Side-chain changes in a minibinder against a RidA family protein

The starting design is a 94-residue helical minibinder modelled against mostly loop residues of a RidA family protein from Hyphomicrobiales. All structures and binding effects here are computed predictions, not experimental measurements.

Target sequence: MPAGLPFSEGMRAGDLVFLSGQLGTLPGKLALNNKTAEDEFRQVMENVFSTLKANGLGARNVVKCLVMLADMKDWPAFNKIYLEYFDEPYPARSAFGASGLALNARVELEVIAMRSSE

Starting binder sequence: SYYFSRADARNMIEAVRELMESVGSDEVREGLREVERLLEEAARDSSPESLEAVARGMQRAIRIASDPEDNAKLQVLAQVYYQLLRDASEEERQ

This is the structural model for those sequences.
């Protein structure tokens, strides 16, 4: 990654990989996939998994998720979509309501993954 | 190493132009015009120096954006730039 920005998309610390949070942006665009809340939630998951794949990782490598919601009333709907992307054992997880997210997003998802043989 | 195709540059330039239409500051808009020029240069020559110049131009725009909503949009623009560079690198590894 070129230098000059005050963040990295990902940082490796030993076997752990810390990835910046993702919004439900359309790939390569400064626009959310938000015709419906469901579209946006799926897009967040797709963007996170695209980032994992770019790091040679998948769902089984994820050890922690941090779910940031603009409105906690959306948690059950987001959770339904979230569960489509993981199998047991599930990652550790925190979820909370934020006072707002960039682009007036409904959700931002951050993950920590572990490189392992599986 | 990172690669920056003409298609990647077009996607980023479209995002920059959209942001220029929504920001409330002429100073930030001028900063975004500079980012646009830097993206055009990077599309012609995707050297490490040209790719870094884009990132530094975005950081300059972020530093001058006093409106919190404009500032957040600029930070997402920078995230999208890194996402494009990462995706291009993944394709190269294939």

Binder helix 3 and Y2 lie along the target's N-terminal stretch, M1 to P6, while helix 1 meets target L30. Helix 4 spans the site, from target L103 past F7 and the G28–L30 loop to E9, T51 and A54. Changes are in the binder, and each variant is built on and compared with the reference, the best design so far.

1. V76Y+Q79Y ranks far worse than the starting design. In helix 4, V76 sits against target L23, L30 and L103, and Q79 against target F7. The variant yields no reliable binding arrangement. The tyrosines may be too bulky here, though their effects cannot be separated.

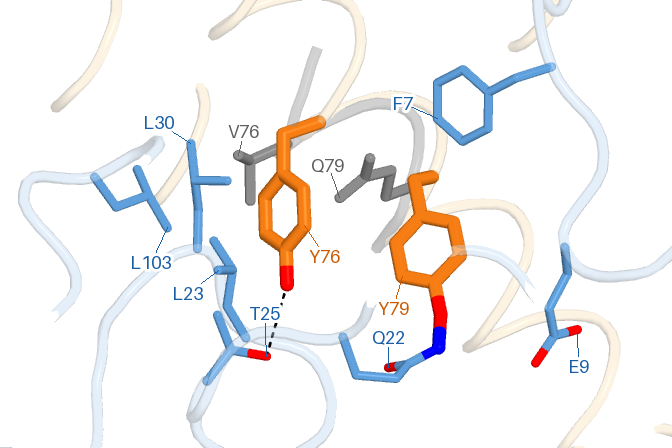
V76Y+Q79Y near target F7, L23, L30 and L103, with old side chains in gray, new ones in orange and target residues in blue. In every panel, a dashed line is a polar contact in that particular model; the description keeps to bonds found in a majority of the models.

2. A15N is predicted to stabilize the complex. Alanine in helix 1 touches only target L30, whereas asparagine also reaches K29 and hydrogen-bonds to the backbone of G28 and L30. Its short amide appears well matched to the loop's exposed peptide groups. This variant becomes the reference.

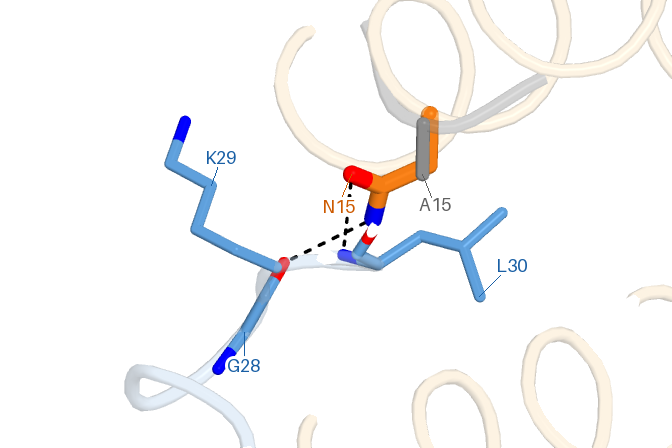
A15N beside target G28, K29 and L30.

3. A72Y gives a large predicted loss and is dropped. A72 in helix 4 rests against target A102, which tyrosine only grazes. The ring probably cannot fit where the methyl group sits.

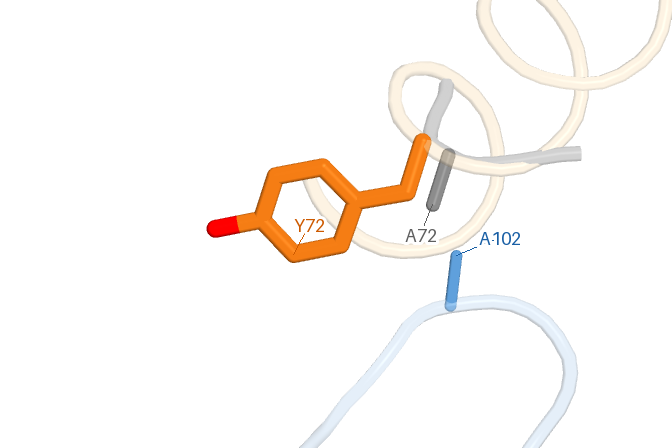
A72Y beside target A102.

4. N11M+A78G ranks higher. In helix 1, methionine trades hydrogen bonds to target K29 and the G28 backbone for packing against the same residues. In helix 4, glycine gives up most of alanine's contact with target L5 and F7. The contacts do not readily explain the gain, and neither change can be credited alone. Both enter the reference.

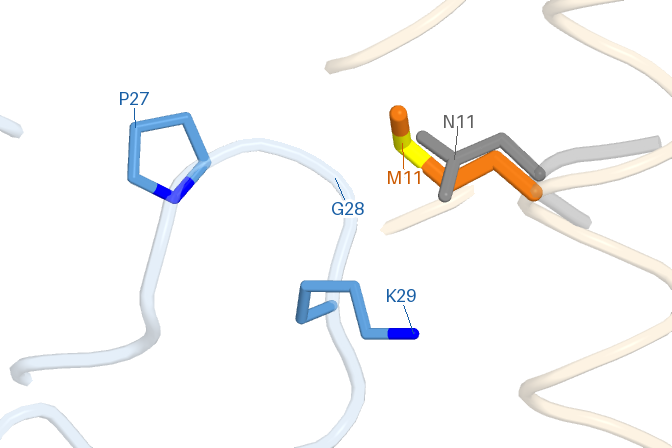
N11M near target P27, G28 and K29.

5. Y2W+K73Q leaves the ranking essentially unchanged and is not kept. Tryptophan in the binder's N-terminal loop still covers target M1 and P2 but lacks tyrosine's hydrogen bond to the M1 backbone. Glutamine in helix 4 contacts target L103 as lysine does. Neither that bond nor the charge seems essential.

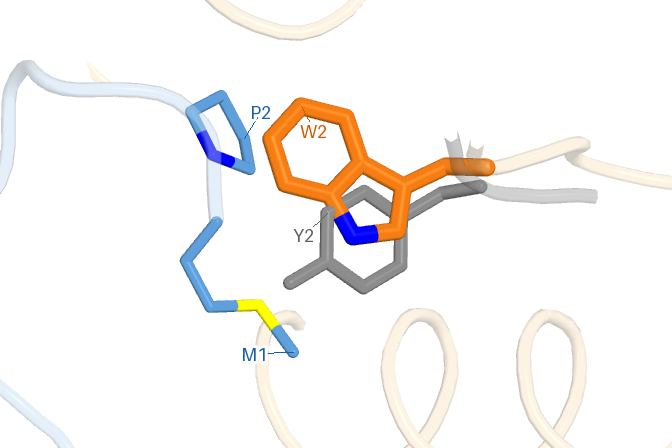
Y2W beside target M1 and P2.

6. E14Y+N15P is predicted to destabilize the complex greatly and is discarded. In helix 1, Y14 loses glutamate's salt bridge to target K29 and finds no lasting partner, while P15 touches target L30 without asparagine's hydrogen bonds. Binder M11, V76 and V80 also lose contacts with target G28, L23 and K29, respectively. Proline, which lacks a backbone NH, may distort the helix.

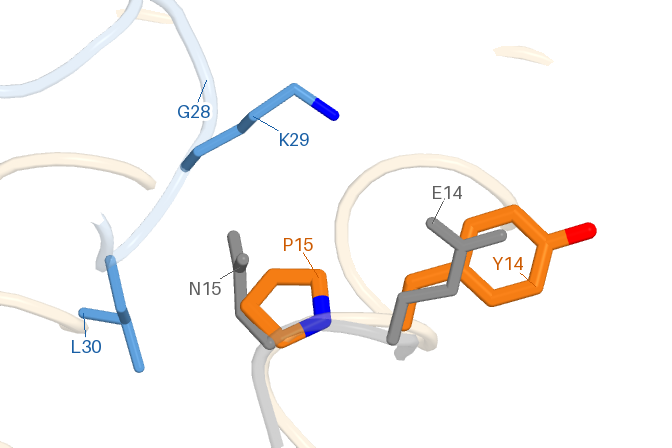
E14Y+N15P near target G28, K29 and L30.

7. L84M brings no appreciable predicted change, so the reference stands. Methionine in helix 4 settles against target G28, which leucine only brushes. This extra contact seems to be worth little.

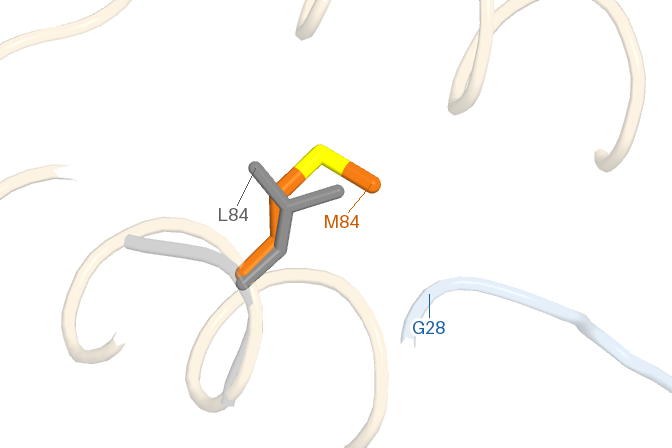
L84M beside target G28.

8. A72G+Q83T ranks level with the reference and is set aside. Glycine loosens the contact with target A102. Q83, also in helix 4, skims target E9, Q22, T25, G28 and N47, while the shorter threonine skims only E9. Binder L84 gains contact with target G28, and R86 loses packing against target T51. The glutamine's loose contacts apparently contribute little.

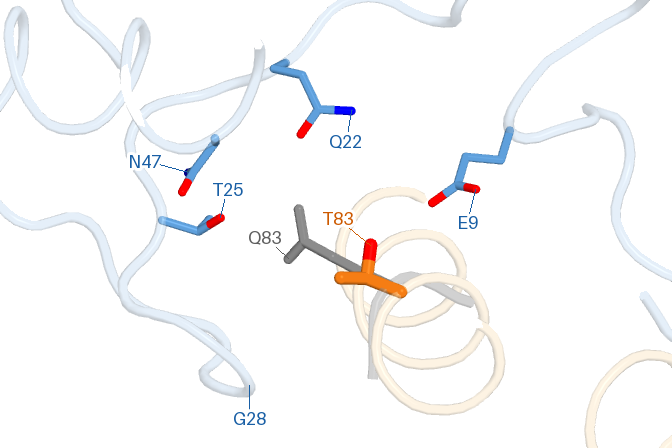
Q83T near target E9, Q22, T25, G28 and N47.

9. N15M+I62W ranks much lower and is not retained. Methionine lies against target G28–L30, but its side chain cannot replace asparagine's hydrogen bonds. In helix 3, tryptophan presses against target P6 and F7, where isoleucine only skirts L5 and P6. Binder Q75 gains target F7, but A55, K73 and V76 lose target L5, L103 and L23, respectively. Either added bulk or the missing bonds could be responsible.

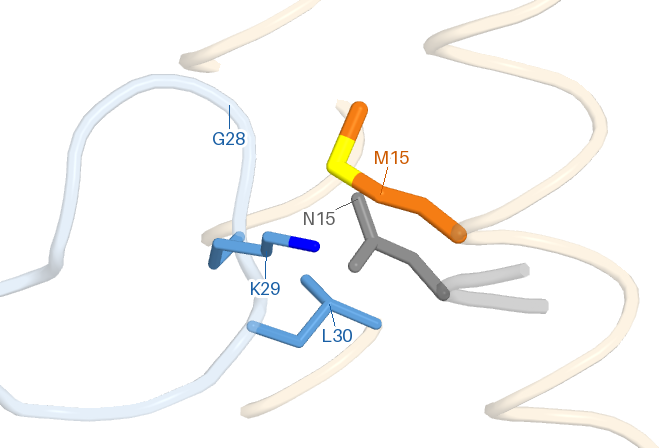
N15M beside target G28, K29 and L30.

10. E14Y+E90Y is predicted to be neutral and is not adopted. Y14 again forfeits the salt bridge to target K29, while Y90 in helix 4 leans on target K53 and A54, which glutamate scarcely reaches. Unless these effects cancel, the bridge is dispensable, pointing to proline as the problem in variant 6.

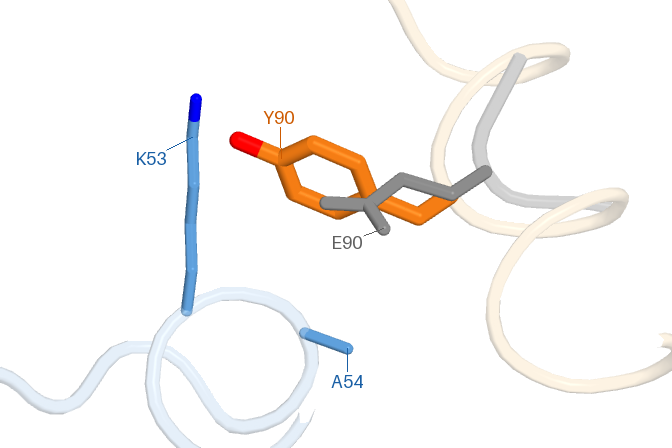
E90Y beside target K53 and A54.

11. Y82L ranks about the same, leaving the reference in place. Leucine in helix 4 keeps tyrosine's contacts with target M1, P2, L5 and F7 but not its hydrogen bond to the P2 backbone. Binder Y2 and L51 lose contact with target P2, and L85 with target M1. Hydrophobic filling seems sufficient at position 82.

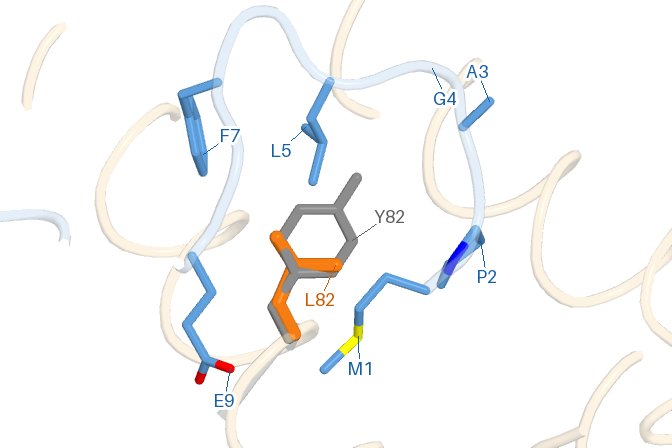
Y82L among target M1, P2, L5 and F7.

12. R86Q has little predicted effect and is not carried forward. Arginine in helix 4 forms a salt bridge with target E9, hydrogen-bonds to T51 and touches M1 and A54. Glutamine keeps only packing against E9 and A54, while binder L84 gains target G28. Competition from water may limit the value of the lost polar bonds.

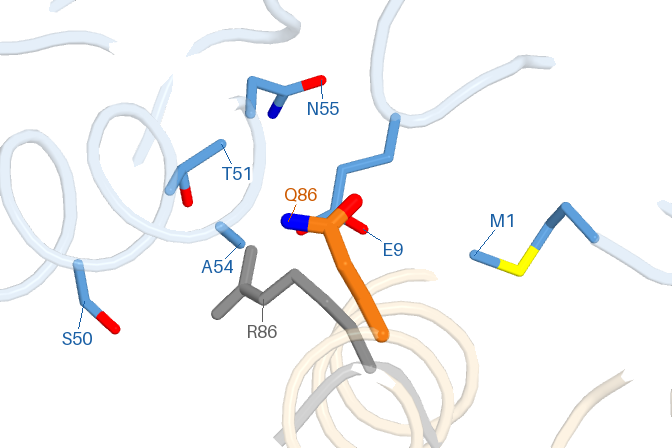
R86Q near target M1, E9, T51 and A54.

13. N15Y+Y82L produces a large predicted loss and is dropped. The reference has N15 bonded to the target's G28–L30 loop and Y82 against its N-terminal stretch, but the variant cannot be placed reliably. Since Y82L alone is neutral, N15Y is the likely cause, perhaps because its ring crowds the loop.

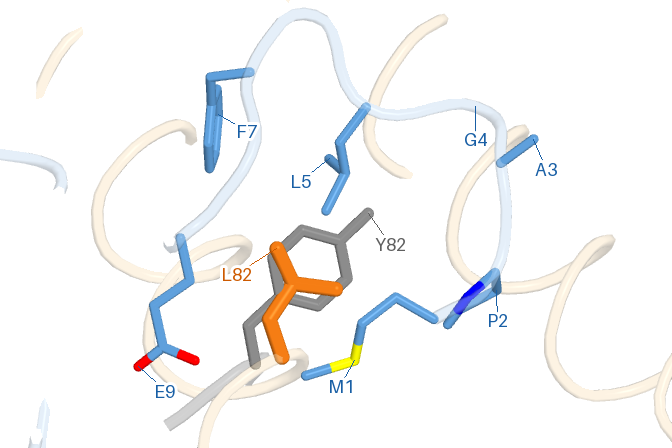
Y82L near target M1, P2, L5 and F7.

14. Q59S+Q83R gives a predicted gain. Serine in helix 3 replaces glutamine's packing against target G4 with a hydrogen bond to its backbone. Arginine turns the loose contacts of position 83 into hydrogen bonds with target Q22 and T25, plausibly through its greater reach and hydrogen-donating guanidinium group. Either change may contribute, and both join the reference.

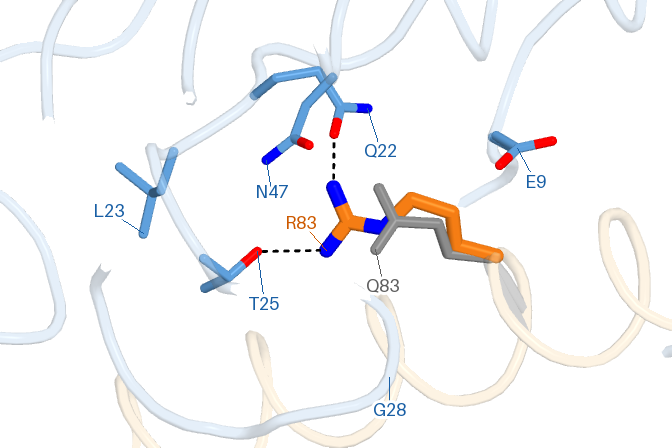
Q83R near target E9, Q22, T25 and N47.

15. E52D+V80I makes no clear difference to the ranking and is not kept. In helix 3, aspartate exchanges packing against target A3 for contact with P2 and a hydrogen bond to the A3 backbone. In helix 4, isoleucine adds target L30 to valine's contacts with G28 and K29. Binder R56 loses target G4 and V76 loses target L23, possibly offsetting these additions.

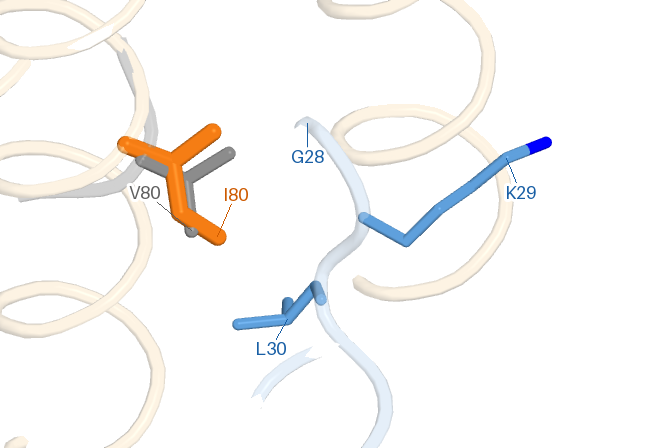
V80I beside target G28, K29 and L30.

16. M11W+E90I is predicted to destabilize the complex, so the reference stays. Tryptophan contacts target K29 instead of G28, and binder V80 loses its own contact with K29. Isoleucine gives up glutamate's faint contact with target A54. The rigid indole may fit the loop less well than methionine, but neither change is tested alone.

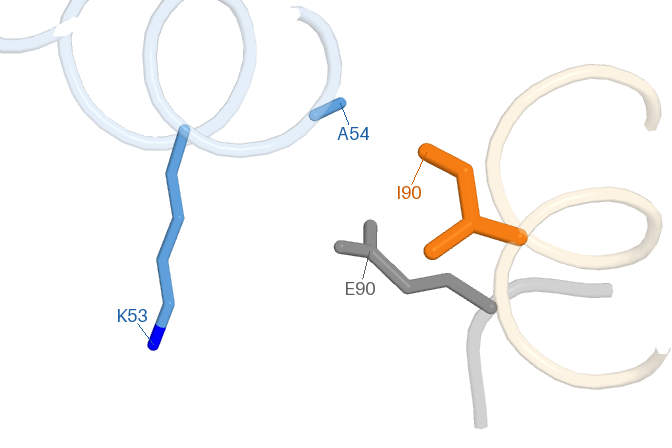
E90I near target K53 and A54.

17. Y2W+E90Y ranks neither higher nor lower and is set aside. Tryptophan again covers target M1 and P2 without the backbone hydrogen bond, and tyrosine extends a faint contact with target A54 into packing against K53 and A54. Both positions appear to accept large rings without benefit.

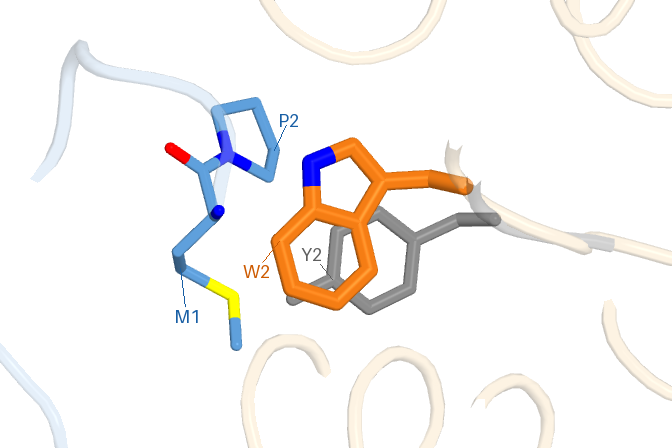
Y2W beside target M1 and P2.

18. E21A+A72G shows no predicted gain or loss and is not adopted. Position 21 in helix 1 has no persistent target contact with either residue, and glycine again weakens the contact with target A102. Together with variant 3, this suggests that smallness matters more than contact at position 72.

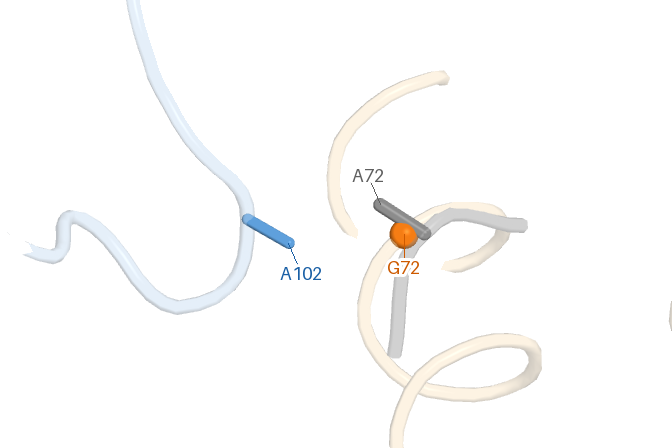
A72G beside target A102.

19. S47T+V80I ranks on a par with the reference, which is retained. Neither residue at loop position 47 engages the target steadily, while isoleucine again reaches target L30. Binder L84 gains target G28, but Y2, E52 and V76 lose target P2, A3 and L23, respectively. The larger side chain seems merely to redistribute packing.

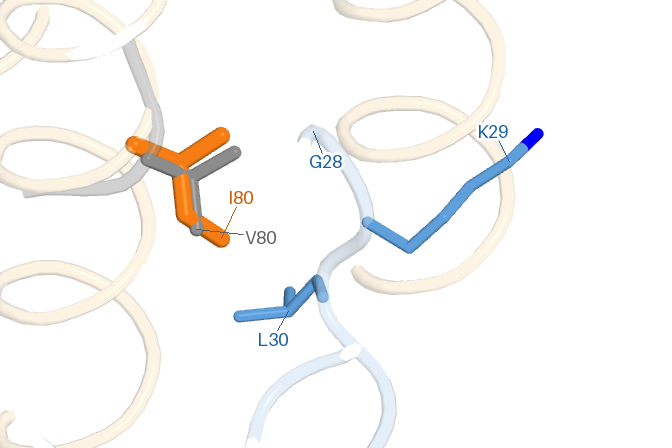
V80I beside target G28, K29 and L30.

The best design is variant 14, carrying N11M+A15N+Q59S+A78G+Q83R. It ranks far better than the starting design, and its interface is predicted with confidence.

Final binder sequence: SYYFSRADARMMIENVRELMESVGSDEVREGLREVERLLEEAARDSSPESLEAVARGMSRAIRIASDPEDNAKLQVLGQVYYRLLRDASEEERQ

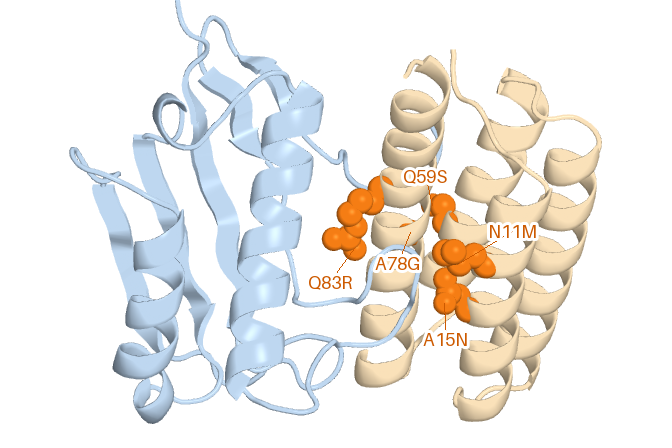
The final complex, with the target in pale blue, the binder in pale orange and side chains that differ from the start as orange spheres.

The predictions favor a binder that hydrogen-bonds to this target's loops without crowding them. The clearest preference is for asparagine at binder position 15, bonded to the backbone of target G28 and L30. Serine at 59, facing target G4, and arginine at 83, reaching target Q22 and T25, are favored as a pair, as are methionine at 11 and glycine at 78.

Nonpolar packing supports these bonds in the models: V76 against target L23, L30 and L103, valine or isoleucine at 80 against the G28–L30 loop, tyrosine or leucine at 82 against target M1, P2, L5 and F7, and an aromatic residue at 2 over target M1 and P2. Position 72 does best with alanine or glycine, while the salt bridges from 14 and 86 appear optional.

The predictions disfavor tyrosine at 72 and probably tyrosine or proline at 15. V76Y+Q79Y, N15M+I62W and M11W+E90I are also best avoided, although the responsible change in each pair is unresolved.